# Minibinder variants against a DUF2846 domain

A loop tryptophan stood out at this site on the DUF2846 domain-containing protein from Actinomycetota, in a surface that also included a hydrophobic helical patch and several arginines.

Target sequence: MTGEARLTVDRIHHYRDTVRAYQVRVDGHRVGRVKDDKSETFEIKPGIHEVRVRLMWLQSPPVELRVEAGDEVLLRTGPNGGITQAWRIYLAPHTAMFLEAVNSDS

Starting 90-residue minibinder: SERRRRLVALYGPDFERAAQAARTDPEAFYRIMRRLERASDPLIAFAASTLSEYYAALLSDDDPELSPGERQSDRNAFGDFVLSVFNMVV

Backbone model:
């Protein structure tokens, strides 16, 4: 089995960032974009990958994936919002969005 | 507050100049940030270091779908962000 894995990035609806698409970057390279309240699917090779989302100077922390051929991985992303998290936009914009794996075992 | 008034008087002009420089003159922006990184107030110094990092991230964006006008608009927005960060830390 030498096929590729599928990476789906699901962006939740949120009033912050609504106008602009997030860049989806895998191993430092842009593979595509995802708009508010949309999902996009990309093919990636088997192996270890680092995934981030980015908007202008705002980013998410990286997510490390280990995938095999035929695997399907779902990540969710959106603003790191809420009152206690508002400081992230100003002082830690590399954490301004979240990016997290959805637990497929549940 | 007394801290806010002191920091605005001491660093406000630098942040205003940095905000303007971010729009058109990256070298000037980084020069101001390097000076501000030496500030005795730790939040001012942290803000300067953080802004330098994020400006570099903005300028390194190689997305072919961004037009020169959109890139300029993003730099202008970064200038506004510089002032917002200043207001947050003072």
């Amino acid at each position: 089995m030498t096929g590729e894995a599928r990476l789906t990035v699901d962006r939740i609806h949120h009033y912050r960032d609504t106008v602009r698409a997030y860049q989806v970057r895998v191993d430092g390279h842009r593979v595509g974009r995802v708009k508010d309240d949309k999902s996009e699917t990309f093919e990636i090779k088997p192996g270890i990958h680092e995934v981030r989302v980015r908007l202008m100077w705002l980013q998410s922390p990286p997510v490390e994936l280990r995938v095999e051929a035929g695997d399907e991985v779902l990540l969710r992303t959106g603003p790191n919002g809420g009152i206690t998290q508002a400081w992230r936009i100003y002082l830690a914009p590399h954490t301004a969005m979240f990016l997290e794996a959805v637990n497929s075992d549940s | 507050s007394e801290r806010r008034r002191r920091l605005v008087a001491l660093y406000g002009p630098d942040f205003e100049r940095a905000a303007q420089a971010a729009r058109t003159d990256p070298e000037a922006f980084y020069r101001i940030m390097r000076r501000l990184e030496r500030a005795s107030d730790p939040l001012i110094a942290f803000a300067a270091s953080t802004l330098s990092e994020y400006y570099a991230a903005l300028l390194s964006d190689d997305d072919p779908e961004l037009s020169p006008g959109e890139r300029q608009s993003d730099r202008n927005a970064f200038g506004d962000f510089v002032l917002s960060v200043f207001n947050m830390v003072v």

All structures were computed, and each reported effect rested on a prediction of the interface, with nothing measured. Initially, binder helices 3 and 4 lay against target Trp57, and the acidic loop between them faced the arginines. Each design mutated the incumbent, the best binder so far, and was compared with it. Mutations were carried forward only when a design became the incumbent.

## The acidic loop and its flanking helices

Design 1 changed glutamate 65 to isoleucine in the loop and phenylalanine 78 to leucine in helix 4. The glutamate had formed a salt bridge with target Arg33, and the phenylalanine had rested on target Trp57. For binding to the target, the pair was predicted to be detrimental. No reliable pose emerged, but losing the charge or the ring could have been responsible.

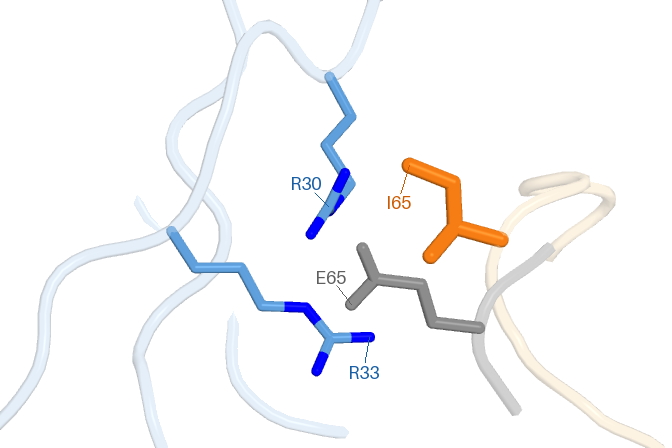
Glutamate 65 to isoleucine beside target Arg30 and Arg33, with the old side chain gray, the new one orange and target residues blue. Dashes in these pictures mark polar contacts in a single prediction; only those that persist from model to model count as bonds in the text.

Design 2 changed serine 60 to glutamine, aspartate 61 to alanine and aspartate 74 to lysine. The serine had grazed target Arg54, binder Asp61 had hydrogen-bonded to target Gln23, and binder Asp74 had paired with target Arg20. The computed effect was strongly unfavorable for binding. The binder's placement was uncertain, though a lysine facing arginine suggested repulsion.

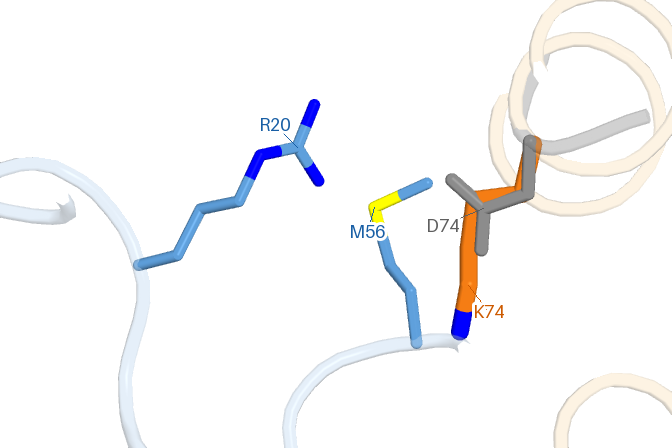
Aspartate 74 to lysine, with target Arg20 and Met56.

Design 3 changed tyrosine 54 to tryptophan in helix 3 and phenylalanine 78 to alanine. Both original rings had contacted target Trp57, and the tyrosine also met target Pro93. The modelled interaction with the target suffered. Without a dependable structure, crowding at one position could not be distinguished from a cavity at the other.

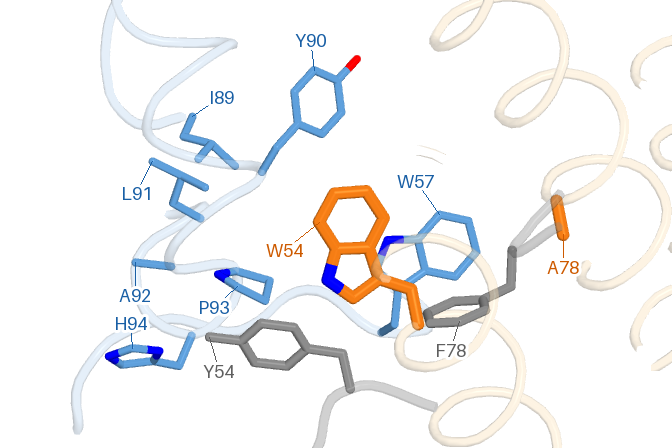
Tyrosine 54 to tryptophan and phenylalanine 78 to alanine, near target Trp57, Tyr90 and Pro93.

Design 4 changed aspartate 63 to asparagine and phenylalanine 81 to isoleucine. The loop aspartate had bridged to target Arg30 and Arg33, while the helix 4 ring had lain against target Trp57, Ile89 and Tyr90. Following these mutations, the complex was predicted to be much less stable. Its geometry was unresolved, and both the neutralized acid and the smaller hydrophobic surface were plausible causes.

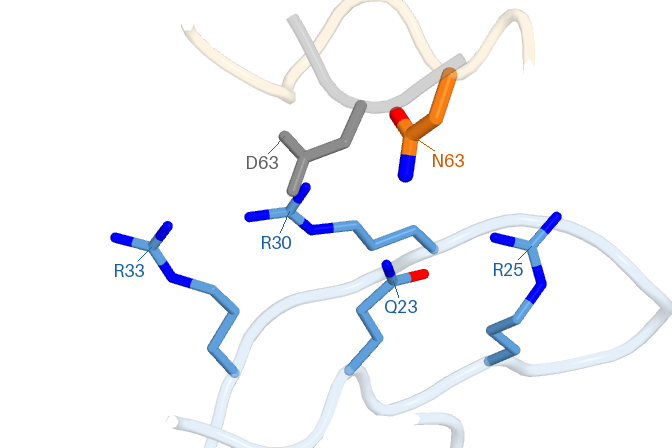
Aspartate 63 to asparagine, with target Gln23, Arg25, Arg30 and Arg33.

Design 5 changed threonine 50 to valine, leucine 58 to tryptophan and aspartate 61 to tryptophan. On the target, the threonine had brushed Leu91, the leucine had met Met56 and Trp57, and the aspartate had hydrogen-bonded to Gln23. This binder was expected to bind far less tightly. It found no clear pose, perhaps because the indole rings overfilled the space where helix 3 joined the loop.

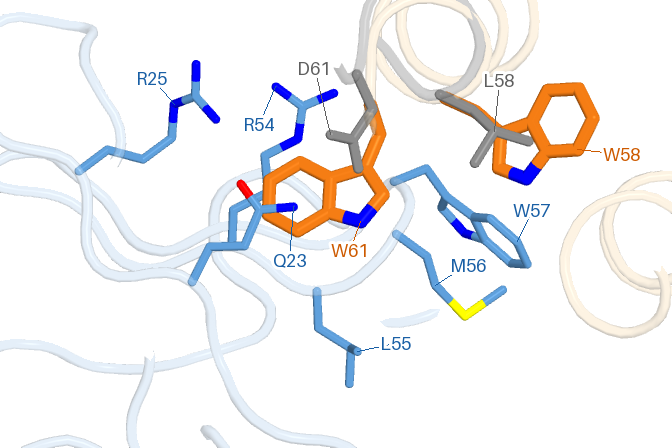
Leucine 58 and aspartate 61 to tryptophan, overlaid on the earlier pose near target Gln23, Met56 and Trp57.

Design 6 changed aspartate 62 to glutamate and aspartate 74 to arginine. These acids had paired with target Arg25 and Arg20, respectively. With the mutations swapped in, the design ended up a much weaker predicted binder. Contacts could not be assigned, but a positive charge facing target Arg20 was again a suspect.

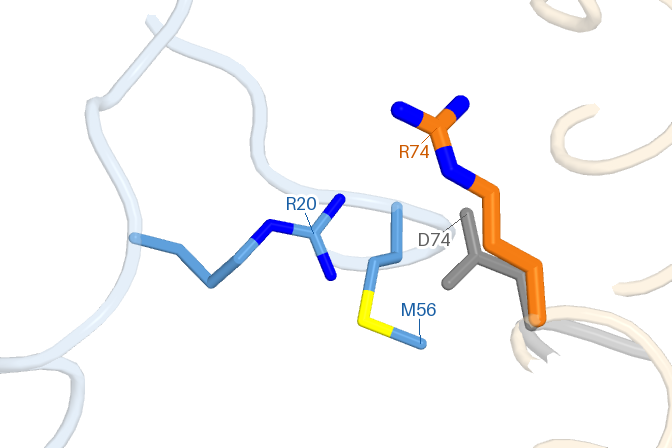
Aspartate 74 to arginine, overlaid on the earlier pose beside target Arg20 and Met56.

## The helix faces at target Trp57 and Tyr90

Design 7 changed alanine 57 to valine in helix 3 and phenylalanine 78 to tryptophan. The alanine's backbone had hydrogen-bonded to target Arg54, and the phenylalanine had touched target Trp57. For binding, the pair was predicted to be highly beneficial, and this design became the incumbent. The backbone bond persisted, and both new side chains met target Trp57. Binder Phe46 and Thr50 now reached target Tyr90, whose backbone gained a hydrogen bond from binder Tyr54. Fuller packing around the target tryptophan probably helped, although neither mutation was tested alone.

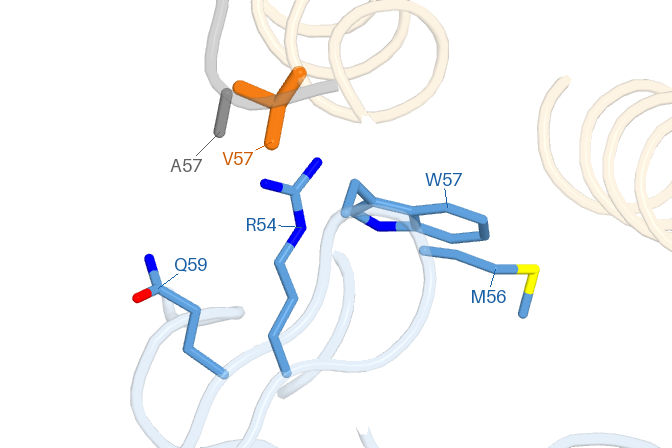
Alanine 57 to valine, with target Arg54, Met56, Trp57 and Gln59.

Design 8 changed valine 85 to isoleucine and valine 89 to phenylalanine, late in helix 4. The former had leaned on target Tyr90, which the latter scarcely reached. The computed effect was strongly unfavorable. Both replacements contacted that tyrosine, while binder Met88 lost target Ala86. Added bulk may have displaced the helix end, but the contacts hardly explained so large a drop.

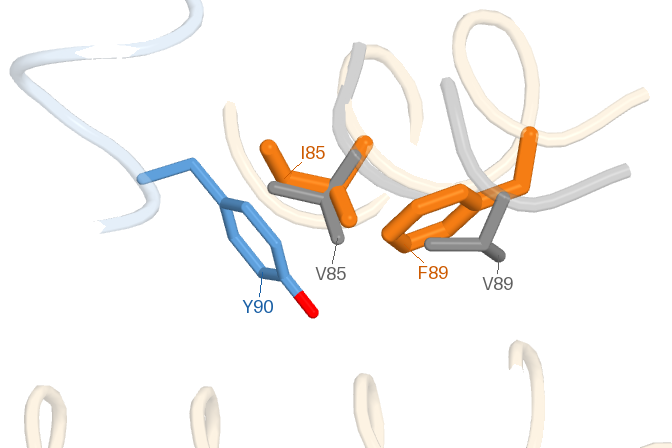
Valine 85 to isoleucine and valine 89 to phenylalanine, beside target Tyr90.

## Helix 3 and the arginine patch

Design 9 changed alanine 47 to leucine, leucine 58 to valine and glutamate 65 to isoleucine. On the target, these had respectively skimmed Tyr90, contacted Met56, and formed salt bridges with Arg30 and Arg33. The predicted interaction suffered badly. No trustworthy pose remained, and as in design 1, replacing a loop acid with hydrocarbon was a possible cause.

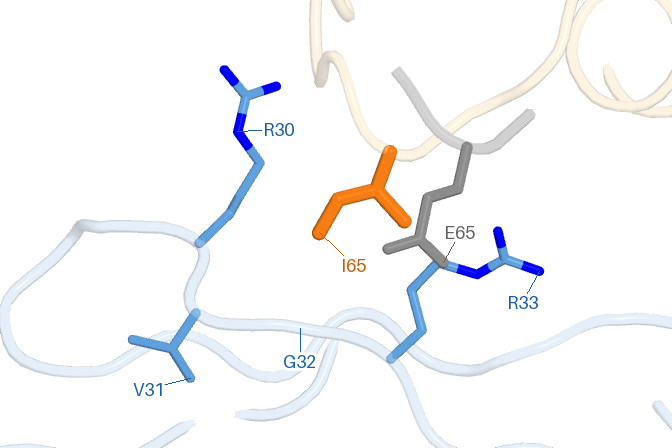
Glutamate 65 to isoleucine, along target Arg30 through Arg33.

Design 10 changed tyrosine 54 to arginine and glutamate 70 to lysine. The tyrosine had touched target Trp57, Tyr90 and Pro93, while the glutamate only grazed target Arg33. The modelled complex was about equally stable, so the incumbent stayed. The arginine lay along target Trp57, Pro93 and His94, hydrogen-bonding to target Gln59 and the Trp57 backbone, and the lysine remained peripheral. The new bonds may have offset the lost contact with target Tyr90.

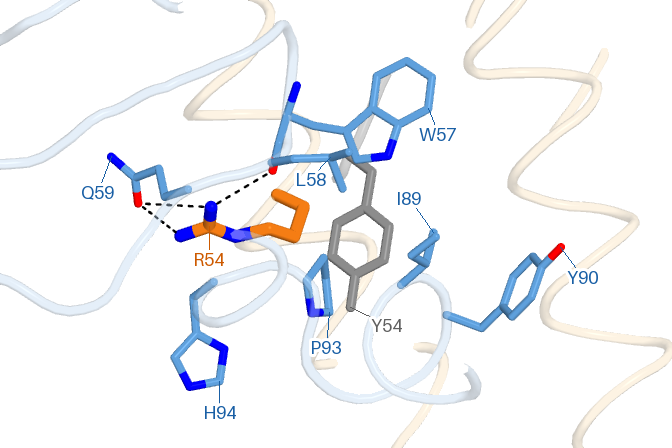
Tyrosine 54 to arginine, among target Trp57, Gln59, Tyr90, Pro93 and His94.

Design 11 changed leucine 58 to phenylalanine and glutamate 65 to arginine. The leucine had sat against target Met56, and the glutamate had paired with target Arg30 and Arg33. This binder was expected to hold the target much less tightly. It could not be placed reliably, and either charge repulsion or an oversized ring might have contributed.

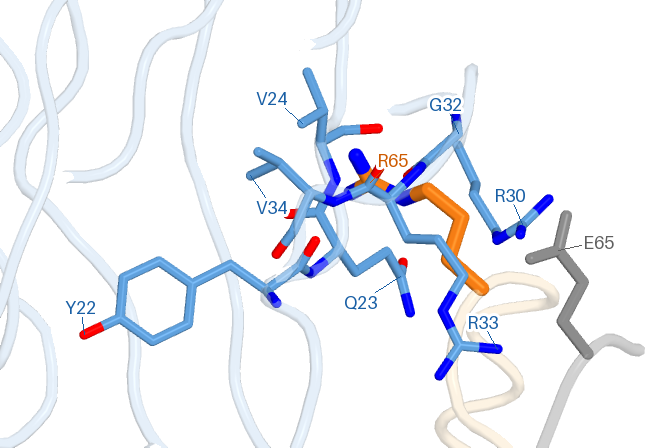
Glutamate 65 to arginine, overlaid on the earlier pose near target Gln23, Arg30 and Arg33.

Design 12 changed threonine 50 to methionine and aspartate 63 to tyrosine. The threonine had contacted target Tyr90, and the aspartate had bridged to target Arg30. Swapping these in gave a far weaker binder in the prediction. The methionine met target Pro93, and the tyrosine touched target Gln23, Arg30 and Arg33, hydrogen-bonding to the last. However, binder Glu65 also lost its bridge to target Arg30, suggesting that added packing could not replace charge pairing.

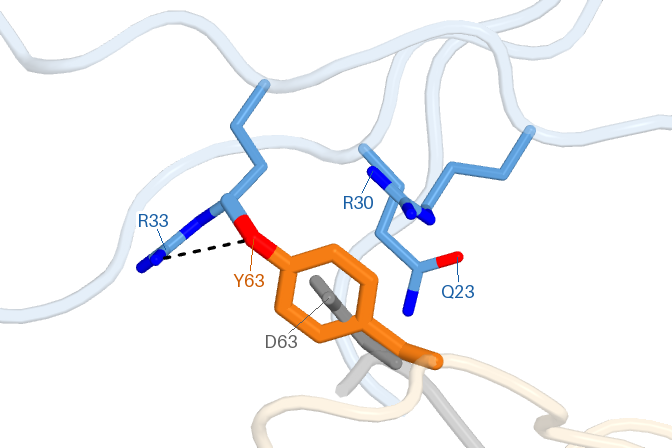
Aspartate 63 to tyrosine, with target Gln23, Arg30 and Arg33.

## The hydrophobic patch and its rim

Design 13 changed leucine 58 to tyrosine and phenylalanine 81 to tryptophan. The leucine had touched target Met56, and the phenylalanine had nestled among target Trp57, Ile89 and Tyr90. For predicted binding, the combination was severely detrimental. No convincing pose resulted, possibly because one or both larger rings did not fit.

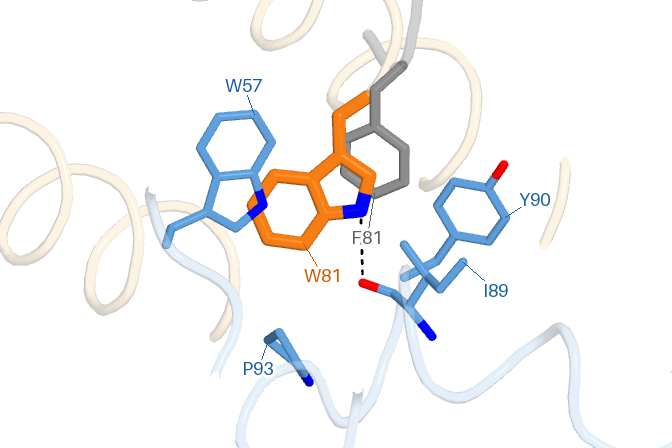
Phenylalanine 81 to tryptophan, with target Trp57, Ile89, Tyr90 and Pro93.

Design 14 changed proline 64 to tryptophan and phenylalanine 81 to isoleucine. The loop proline had just reached target Arg30, while the phenylalanine had spanned target Trp57, Ile89 and Tyr90. The modelled effect was very unfavorable. The tryptophan stayed marginal, the isoleucine missed target Ile89, and helix 3 lost contacts with target Tyr90. A shorter, branched side chain probably filled this patch poorly, though removing the proline could also have mattered.

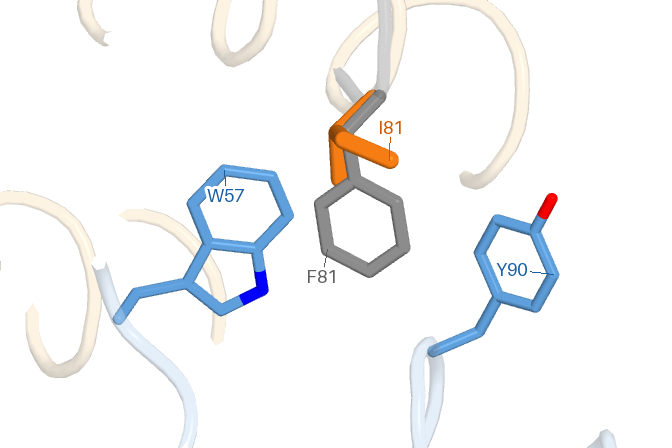
Phenylalanine 81 to isoleucine near target Trp57 and Tyr90, with the old binder overlaid on the new pose.

Design 15 changed tyrosine 54 to methionine, leucine 66 to tryptophan and methionine 88 to isoleucine. On the target, the tyrosine had met Trp57, Tyr90 and Pro93, the leucine had brushed Arg20, and the methionine had covered Ala86, Trp87 and Tyr90. The computed interaction suffered greatly. Binder Met54 lacked the tyrosine's hydrogen bond, the tryptophan made little contact, and binder Ile88 retained only target Tyr90. Reduced coverage of the target's helical patch was a likely cost.

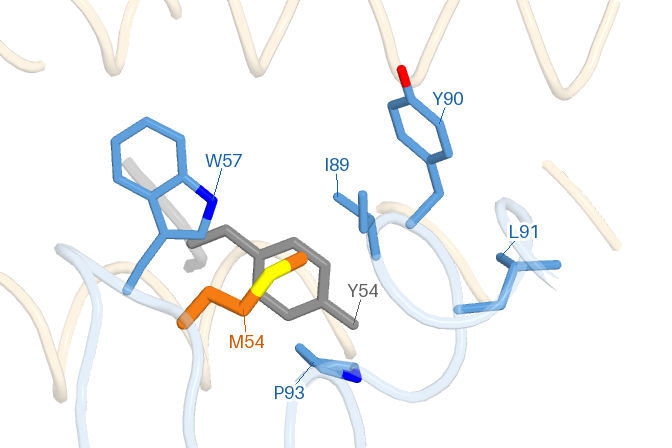
Tyrosine 54 to methionine, near target Trp57, Tyr90 and Pro93.

Design 16 changed valine 57 to alanine, glutamate 65 to aspartate and aspartate 74 to alanine. Their target partners had been Arg54 and Trp57 for the valine, Arg30 and Arg33 for the glutamate, and Arg20 and Met56 for the aspartate. Afterward, the complex was predicted to be far less stable. The pose was uncertain, but every side chain had shortened, plausibly sacrificing packing and salt bridges together.

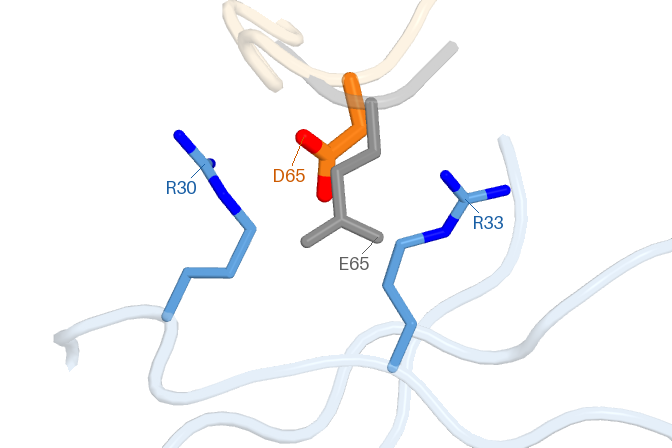
Glutamate 65 to aspartate, with target Arg30 and Arg33.

Design 17 changed tyrosine 54 to alanine and tryptophan 78 to phenylalanine. Both had contacted target Trp57, and the tyrosine had also engaged target Tyr90 and Pro93. This binder was expected to bind more tightly, and it became the incumbent. Both smaller residues still touched target Trp57. Binder Phe46 and Thr50 moved from target Tyr90 to Leu91 and Pro93, respectively, and binder Val57 settled against target Arg54. Less bulk may have let helix 3 seat better, although similar shifts had accompanied design 10 without a gain.

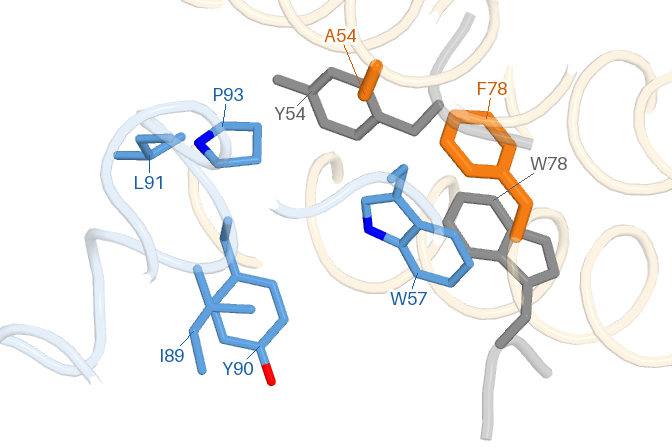
Tyrosine 54 to alanine and tryptophan 78 to phenylalanine, near target Trp57, Tyr90, Leu91 and Pro93.

Design 18 changed valine 57 to tryptophan, leucine 58 to valine and aspartate 63 to glutamate. On the target, the valine had met Arg54, Trp57 and Gln59, the leucine Met56 and Trp57, and the aspartate Arg30. With these swaps, the design ended up a much weaker predicted binder. The tryptophan lacked the backbone bond to target Arg54, the new valine missed target Met56, and the glutamate turned to target Gln23. Neighboring polar contacts also disappeared, suggesting a displaced loop.

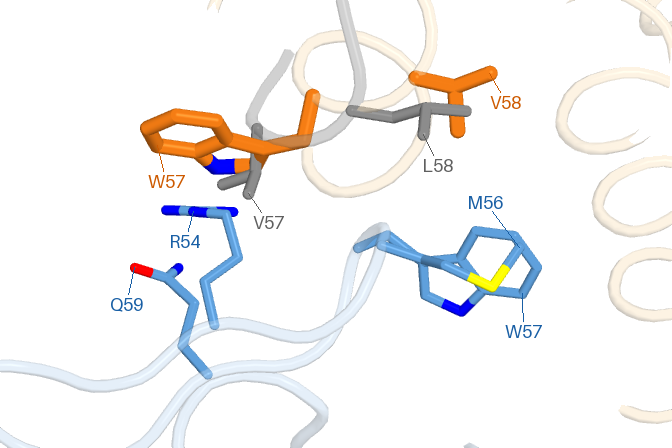
Valine 57 to tryptophan and leucine 58 to valine, with target Arg54, Met56, Trp57 and Gln59.

Design 19 changed serine 84 to glycine, valine 85 to threonine and methionine 88 to phenylalanine. All had rested on target Tyr90, and the methionine also on target Leu91. Following these mutations, the modelled complex was more stable, making this the incumbent. Binder Gly84 and Thr85 only skimmed target Tyr90, whereas the new ring spread across target Ala86, Trp87, Tyr90 and Leu91. That broader coverage probably helped, though the individual contributions were not separated.

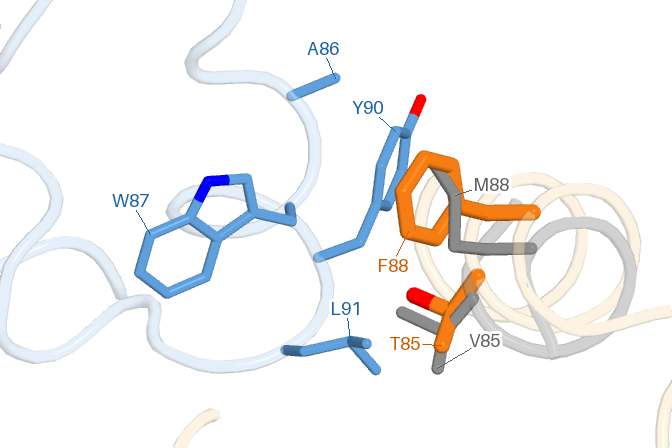
Methionine 88 to phenylalanine and valine 85 to threonine, with target Ala86, Trp87, Tyr90 and Leu91.

## The whole interface

Design 19 was the best overall, with a confidently predicted interface that ranked far above the start. It differed from the starting binder by Ala54, Val57, Gly84, Thr85 and Phe88.

Final sequence: SERRRRLVALYGPDFERAAQAARTDPEAFYRIMRRLERASDPLIAFAASTLSEAYAVLLSDDDPELSPGERQSDRNAFGDFVLGTFNFVV

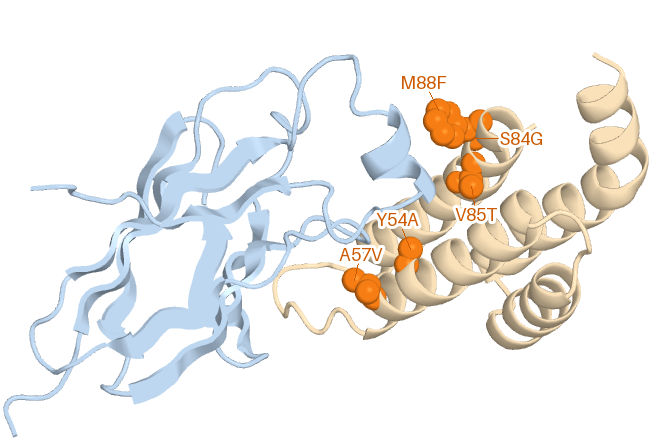
The final complex, with the target pale blue, the binder pale orange and side chains differing from the start as orange spheres.

The predictions favored a close hydrophobic fit around target Trp57, supplied by a small binder Ala54, aliphatic Val57 and Leu58, and aromatic Phe78 and Phe81. Over the target's helical patch, they favored binder Phe88 with small neighbors at 84 and 85. Opposite the target arginines, they favored keeping binder Asp62, Asp63, Glu65 and Asp74, with Asp61 bonding to target Gln23.

Because mutations always came in groups, these preferences remained inferences. On that basis, the predictions argued against neutralizing, reversing or resizing those acids, replacing binder Leu58 or Phe81, or putting large rings at binder positions 57, 61 and 89.